A patch of β-sheet poses an awkward chemical problem for a binder. At this site, glycines lay among nonpolar side chains, with acidic residues and an arginine nearby. A partner had to fit that uneven surface while compensating any polar group it stripped of water. The target was a DUF995 domain-containing protein from Paracoccaceae, and the binder was a nanobody, numbered sequentially along its chain. All structures and outcomes here came from structure prediction, and binding was never measured.

Target sequence: MRISFLAFLLTAATLAAAEETPVSTETFRAYAEGWTLYFEEDGEPFGAEAFRRDGTVTWKPEGGPCIDGVWGGDETGRICFLYPEAMACWRITRDGDGKIARMEDGSLEIRIVGRDRRPLVCGDEPAI

Starting nanobody: EVQLVESGGGLVQAGGSLRLSCVASGIIIEGDNMAWYRQPPGNERDWVATIYEDLTLYADSVKGRFTVSRDNAKNTLYLQMNSLEPEDTATYYCWDLDNKIWGQGTLVTVSS

Predicted complex (target, then binder):
Amino acid sequence: MRISFLAFLLTAATLAAAEETPVSTETFRAYAEGWTLYFEEDGEPFGAEAFRRDGTVTWKPEGGPCIDGVWGGDETGRICFLYPEAMACWRITRDGDGKIARMEDGSLEIRIVGRDRRPLVCGDEPAI
Amino acid sequence: EVQLVESGGGLVQAGGSLRLSCVASGIIIEGDNMAWYRQPPGNERDWVATIYEDLTLYADSVKGRFTVSRDNAKNTLYLQMNSLEPEDTATYYCWDLDNKIWGQGTLVTVSS
């Protein structure tokens, strides 16, 4: 009579999913000031925003004219942008190597996909 | 009844100052995107200034001369207008973007 012993195979394949972590206003300011940030929505170009050290910004939506505005944030990490006829407030999270901005009302999610020191090219299109 | 009521307009000499007020009733304007617009005689309504929380933004033609502010305890939006020019002559309107309500306007006339 043969007795077979079960060999225990320990396979520890754990996929540690990177959890999103909040980006504070202070951390975002240090990241953005003096830079042009580039954004995508669902992998498509969404626009670019130039950040100046005095809290002014210029937004160029993909395919549209440049729009000047201001930005600021509070101690909770709420980041708001104000333009002549529009405003939007966002929360930023870090997701591994990337950053995600989610509009406060839940209507929009965009990714910060890069930055550089180049000024925006606004062309001759009028501001709105 | 929901209303925005502007006041403080009038006749002023060039280089003078005025303070416009916009008193809200039936709504609370704290936390709203609030703006001033103006309509020069025979022209379209033009954006002047916007305030949201601590952020302010101005049209280039008024930067350094005009200051928008809000007193939440009085439910009132203000526009301080300094160094007035004849080109500032217009009816000034208060706008609440969140509630989509205009005020009735207050006339400012700047004489040379």
């Amino acid at each position: 009579m043969r007795i077979s012993f079960l060999a225990f195979l320990l396979t520890a394949a754990t996929l540690a999913a990177a959890e999103e972590t909040p980006v504070s206003t202070e951390t975002f300011r240090a990241y953005a000031e003096g830079w042009t940030l580039y954004f995508e929505e669902d992998g498509e170009p969404f626009g670019a925003e130039a950040f100046r050290r005095d809290g002014t910004v210029t937004w160029k939506p993909e395919g549209g004219p440049c729009i000047d505005g201001v930005w600021g944030g509070d101690e909770t990490g709420r980041i708001c942008f104000l333009y002549p006829e529009a405003m939007a407030c966002w929360r930023i999270t870090r997701d591994g190597d990337g950053k995600i901005a989610r509009m406060e009302d839940g209507s929009l999610e965009i990714r910060i996909v890069g930055r550089d020191r180049r000024p925006l090219v606004c062309g001759d299109e009028p501001a709105i | 009844e929901v209303q925005l009521v502007e006041s403080g307009g009038g006749l002023v000499q060039a280089g003078g100052s005025l303070r416009l007020s916009c008193v809200a009733s039936g709504i609370i304007i704290e936390g709203d995107n609030m703006a001033w617009y103006r309509q020069p005689p025979g022209n379209e309504r033009d954006w002047v200034a916007t305030i949201y929380e601590d952020l302010t933004l101005y049209a280039d033609s008024v930067k350094g001369r005009f200051t928008v502010s809000r007193d939440n305890a009085k439910n009132t939006l203000y526009l301080q207008m300094n160094s007035l020019e004849p080109e500032d002559t217009a009816t000034y309107y208060c706008w609440d973007l969140d509630n989509k309500i205009w005020g009735q306007g207050t006339l400012v006339t700047v004489s040379s």

In the starting model, CDR2 supplied most of the contacts. Binder residues T50, Y52, L55 and L57 gathered around target L82, while Y52 and E53 engaged target R78. From the nanobody's framework, Y37 and W47 reached the target loop bearing P84 and E85. This design was the first running best.

The first variant, L55H in CDR2, made the modelled interface deteriorate sharply. The leucine had rested against target V70, W71 and L82, and with histidine the nanobody could not be placed reliably. A polar ring was probably a poor match for this largely nonpolar spot.

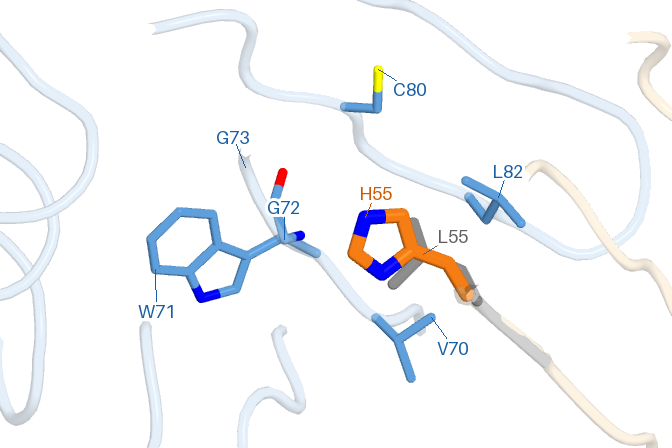
L55H beside target V70, W71 and L82, with the old side chain gray, the new one orange and target residues blue. Only one of the repeated predictions is pictured each time, with dashes for its possible hydrogen bonds; the discussion ignores those that don't recur across predictions.

With L55P, the modelled interface also deteriorated greatly. No dependable pose emerged to replace the leucine's packing on target V70, W71 and L82. Proline restricts the backbone and lacks an amide hydrogen, so it may have distorted the CDR2 turn.

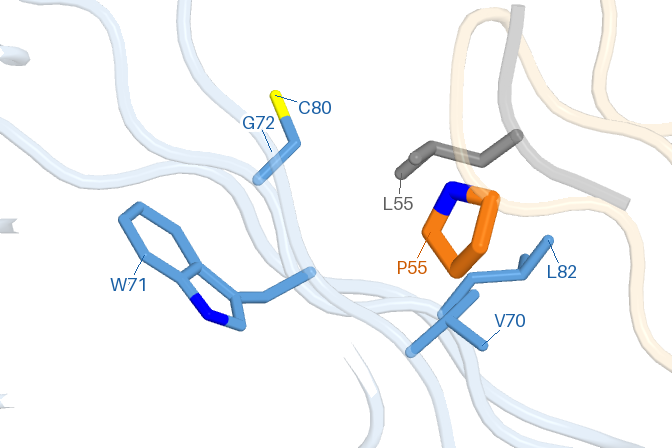
L55P laid onto the earlier pose, near target V70, W71 and L82.

L57F, also in CDR2, caused a large deterioration of the modelled interface. Leucine had lain across target G69, V70, L82, Y83 and P84, whereas phenylalanine met G72, C80 and L82 in a shifted pose. Binder Y37 and W47 lost their hydrogen bonds to the P84–E85 loop, and binder D60 came near the like charge of target D54. The ring apparently did not fit the original arrangement.

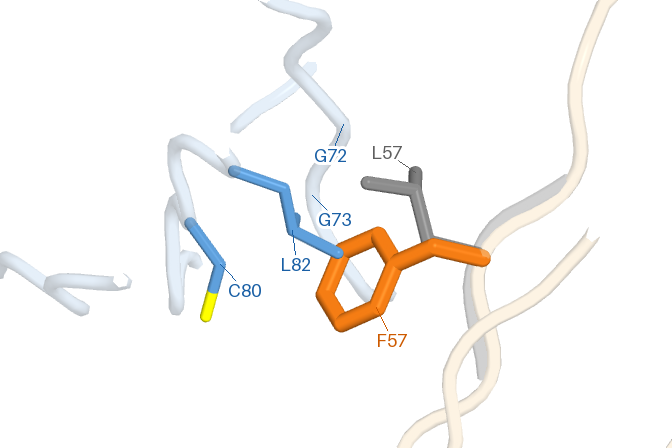
L57F with target G72, C80 and L82, the old binder laid onto the new pose.

The modelled interface deteriorated severely with T50V in CDR2. Threonine had touched target L82 and hydrogen-bonded to the backbone of P84, but the valine variant had no trustworthy pose. Valine has nearly the same shape with a methyl in place of the hydroxyl, which suggested that the hydroxyl mattered in this arrangement.

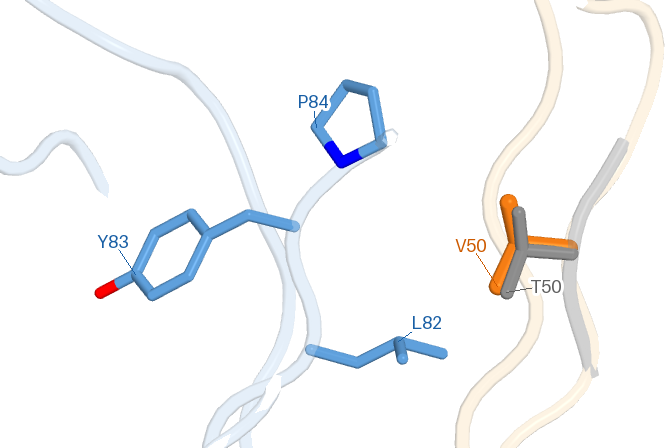
T50V laid onto the earlier pose, beside target L82, Y83 and P84.

G31N in CDR1 improved the modelled interface. Neither glycine nor asparagine made a steady contact with the target. Elsewhere, binder L97 gained packing on target E85, and binder Y52 lost it on C80. These contacts did not explain the gain, although replacing a flexible glycine may have steadied the loop. The G31N variant became the running best.

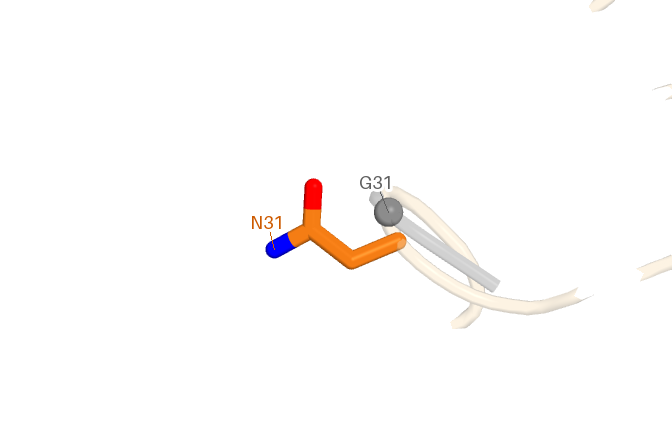
G31N, with no target residue close enough to be drawn.

On that background, N33I in CDR1 led the modelled interface to deteriorate steeply. Asparagine had leaned on target M87, and isoleucine left the pose uncertain. A nonpolar residue might seem a natural neighbour for methionine, but its branched shape may not have fitted with the surrounding binder residues as they stood.

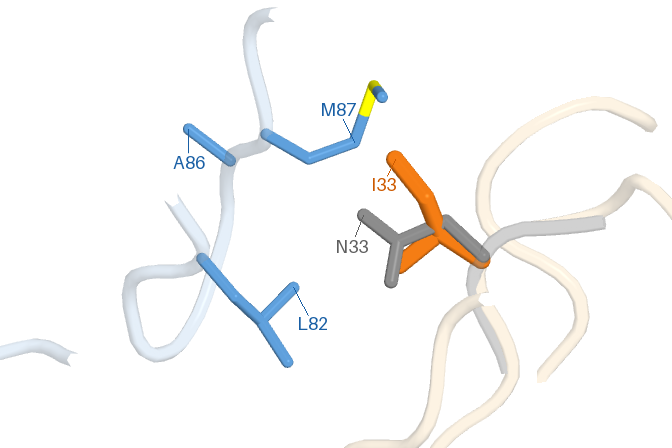
N33I laid onto the earlier pose, near target L82, A86 and M87.

Under L55A/L57I/L97M, the modelled interface deteriorated markedly. The two CDR2 leucines had together covered target V70, L82 and their neighbours, while L97 in CDR3 had touched E85. The variant gave no reliable complex, and with three mutations made at once, none could be singled out.

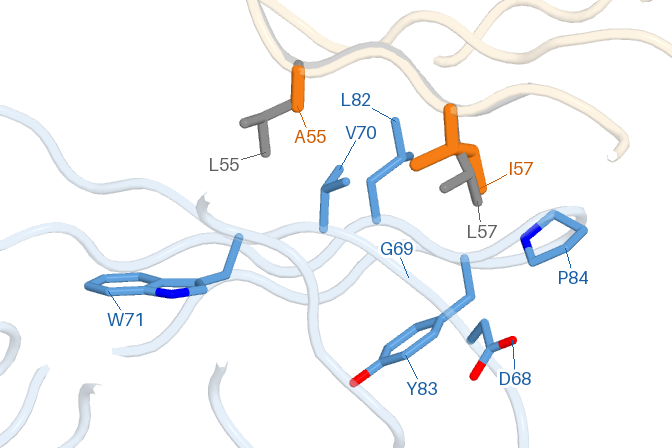
L57I and L55A laid onto the earlier pose, near target V70, W71, L82 and P84.

A large deterioration of the modelled interface followed E53L in CDR2. Glutamate had formed a salt bridge with target R78, which leucine only grazed, and binder L97 lost its contact with E85. The mutation seemed to give up a charge pair without earning useful packing in return.

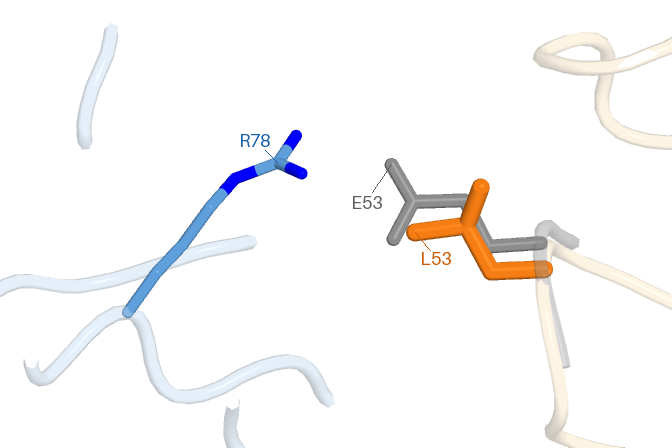
E53L beside target R78.

I51Q/Y52L/L97F likewise made the modelled interface deteriorate greatly. Binder I51 had only brushed target L82 and L97 had touched E85, but Y52 had hydrogen-bonded to R78 while lying against L82, M87 and C89. No convincing pose remained. Losing the tyrosine was a plausible cause, though this variant did not isolate it.

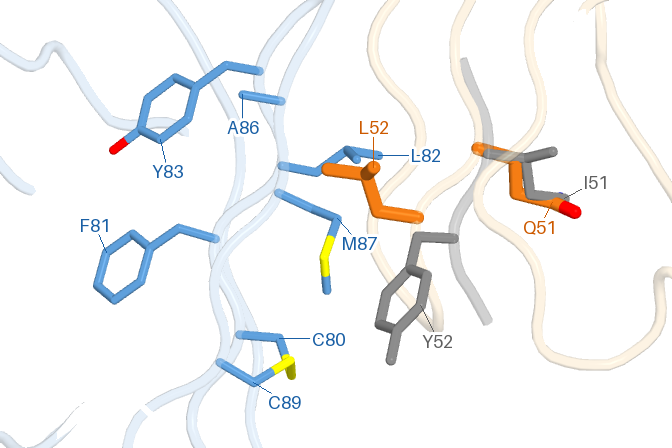
Y52L and I51Q laid onto the earlier pose, near target C80, L82, M87 and C89.

With L55A alone, the modelled interface deteriorated sharply. In the running best, this leucine reached target V70, W71, C80 and L82, and shortening it to a methyl group left the nanobody without a settled position. Together with the histidine and proline results, this suggested that the existing pose relied on the leucine's nonpolar bulk.

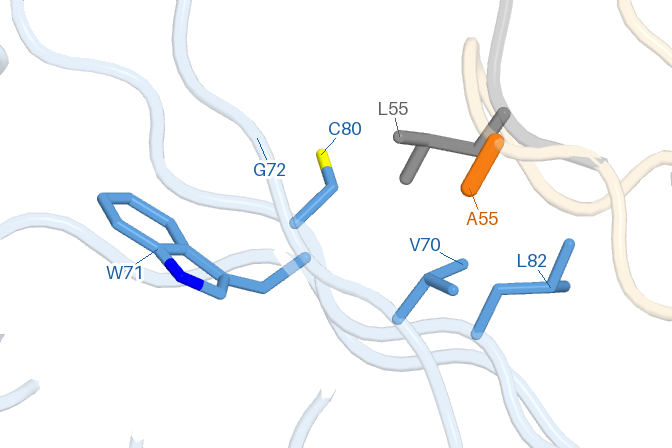
L55A laid onto the earlier pose, near target V70, W71, C80 and L82.

The combination N33I/E53L/L55A improved the modelled interface and became the running best, with G31N retained. The nanobody shifted on the target. Binder position 33 moved from target M87 to C80 and L82, position 53 exchanged its R78 salt bridge for packing on G73 and D74, and A55 kept only V70. Binder Y52 settled against G72 and C80 and now hydrogen-bonded to the backbone of R78. The hydrogen bonds from binder Y37 and T50 to the P84–E85 loop disappeared.

Each of these mutations had been very damaging alone on the same background, so the gain belonged to the combination. One reading was that the smaller residue at 55 allowed a new seating, in which I33 took over the packing on target C80 and L82 and L53 found a surface to lie on. A side chain's value evidently depended on the pose its neighbours supported.

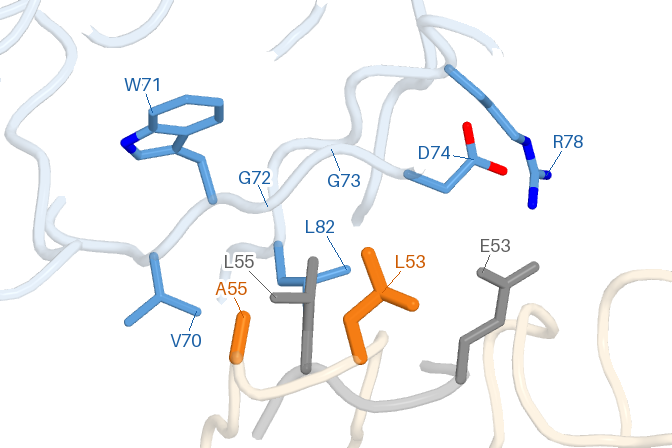
L55A and E53L with target V70, G73, D74 and R78.

L57F, made on the new running best, caused the modelled interface to deteriorate heavily. Phenylalanine kept the leucine's contacts with target V70, L82, Y83 and P84 and added D68 and G69, but the pose moved and binder A55 came off V70. Touching more of the target did not mean fitting it better. In both backgrounds, the ring seemed too bulky for this position.

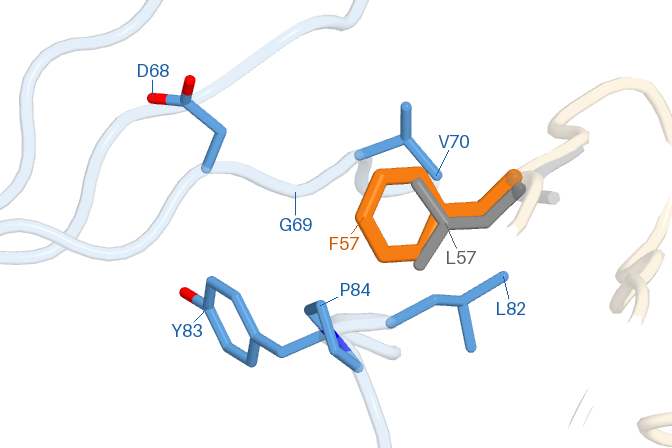
L57F with target D68, G69, V70, L82, Y83 and P84.

The modelled interface deteriorated drastically with Y52H. Tyrosine had spanned target G72, C80 and L82 and bonded to the R78 backbone, whereas histidine yielded no credible pose. The smaller, more polar ring probably could not provide the same reach and coverage. Leucine, tried here earlier alongside other mutations, would also have lacked that reach.

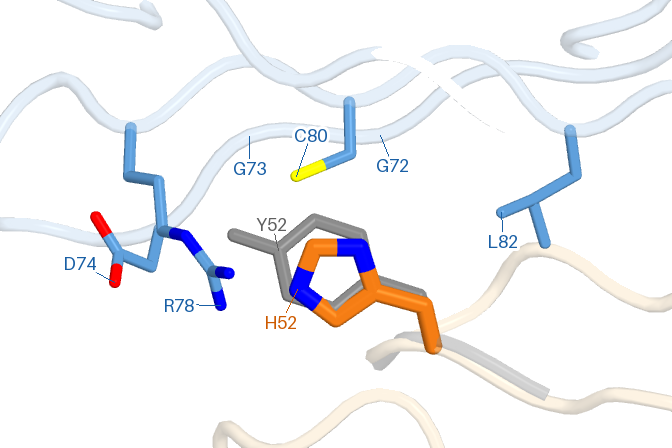
Y52H laid onto the earlier pose, near target G72, R78, C80 and L82.

With L57I, the modelled interface improved. Isoleucine kept the leucine's packing on target L82, Y83 and P84 and gave up V70. The contacts alone did not account for the gain, but moving the branch closer to the backbone may have suited this pose. The same mutation had been part of the unfavorable L55A/L57I/L97M variant, where L55A alone could account for the damage. L57I was carried into the running best.

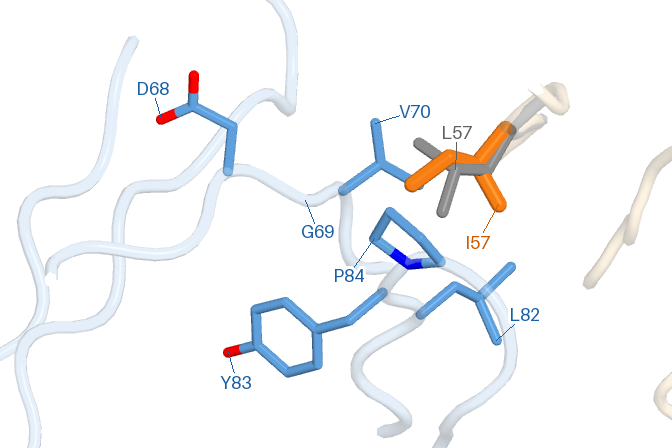
L57I with target V70, L82, Y83 and P84.

I33F/L53E/A55L brought a large deterioration of the modelled interface. Binder F33 kept target L82 and M87 but lost C80, E53 traded packing on G73 and D74 for the old R78 salt bridge, and L55 touched C80 instead of V70. As the pose shifted, binder N31 lost a backbone hydrogen bond to R78 that it had acquired in the running best, Y52 left G72 and W47 left E85. Restoring the charge pair did not appear to offset the disturbed packing, though the three effects could not be separated.

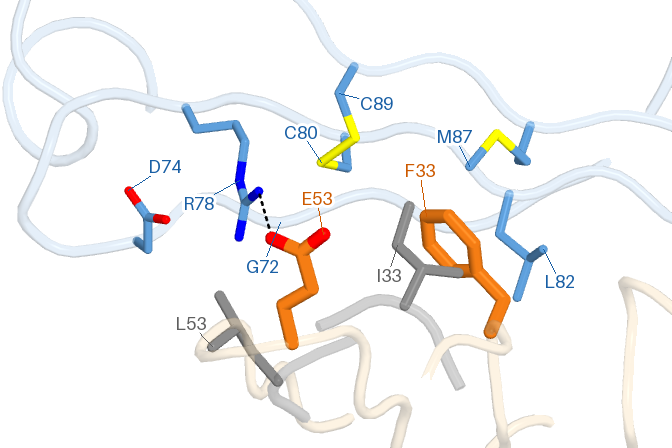
I33F and L53E with target D74, R78, C80, L82 and M87.

With I33D/D54T/A55L, the modelled interface deteriorated strongly. Binder D33 touched only target M87, giving up C80 and L82, and binder position 54 made no steady contact before or after. L55 again covered V70, W71, C80 and L82. The pose shifted, restoring the original hydrogen bonds from binder Y37, T50 and Y52 but losing the N31–R78, W47–E85 and Y52–G72 contacts. A carboxylate beside a nonpolar patch may have been costly, as may the return toward the old seating, but no single mutation was isolated.

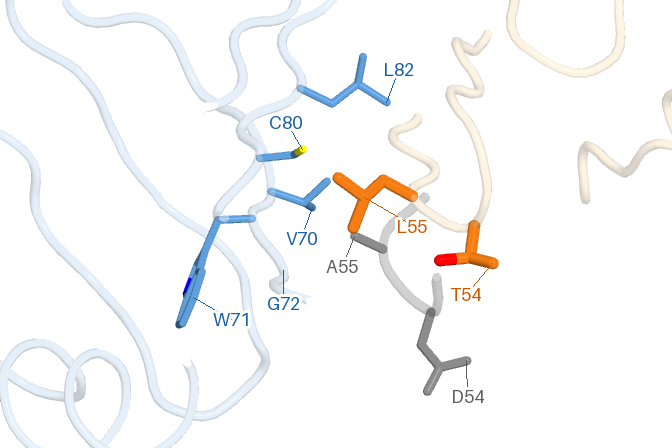
A55L and D54T with target V70, W71, C80 and L82.

The best design overall was therefore G31N/N33I/E53L/L55A/L57I. Its modelled interface was confidently predicted and greatly improved over the start.

Final nanobody: EVQLVESGGGLVQAGGSLRLSCVASGIIIENDIMAWYRQPPGNERDWVATIYLDATIYADSVKGRFTVSRDNAKNTLYLQMNSLEPEDTATYYCWDLDNKIWGQGTLVTVSS

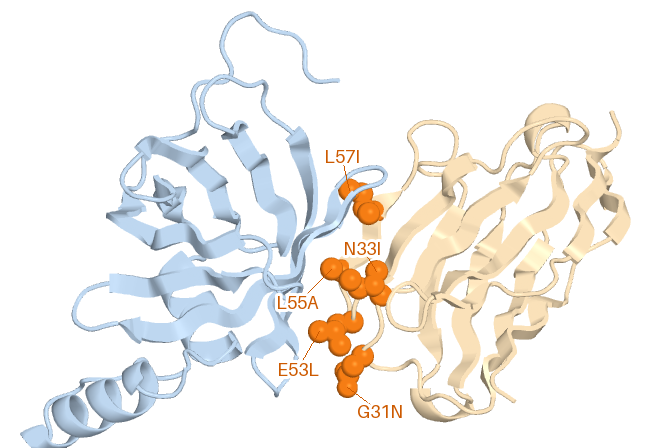
The whole final complex, with the target pale blue, the binder pale orange and the side chains that differ from the start as orange spheres.

For this target, the predictions favored close nonpolar packing around L82, extending to C80, M87 and P84. On the binder, that meant isoleucine at 33 and 57 and tyrosine at 52, whose ring covered target G72 and C80 while the residue hydrogen-bonded to the R78 backbone. Leucine at 53 lay over target G73 and D74, and a small alanine at 55 met V70, but these were favored only as a set with I33. Binder T50 and W47 completed the packing on L82 and the P84–E85 loop, and L97 touched M87. At the polar edge, target R78 was met by the backbone of binder N31 and by a salt bridge from D98, which also lay near the like charge of target E104.

The predictions argued against phenylalanine at 57 and histidine at 52 and, in the starting pose, against valine at 50 and histidine or proline at 55. They also disfavored changing 33, 53 or 55 singly from the original residues, and the tested combinations that put bulk back at 55 alongside an aromatic or acidic residue at 33. Side chains that fitted one pose together mattered more in these models than keeping any particular salt bridge or adding contacts.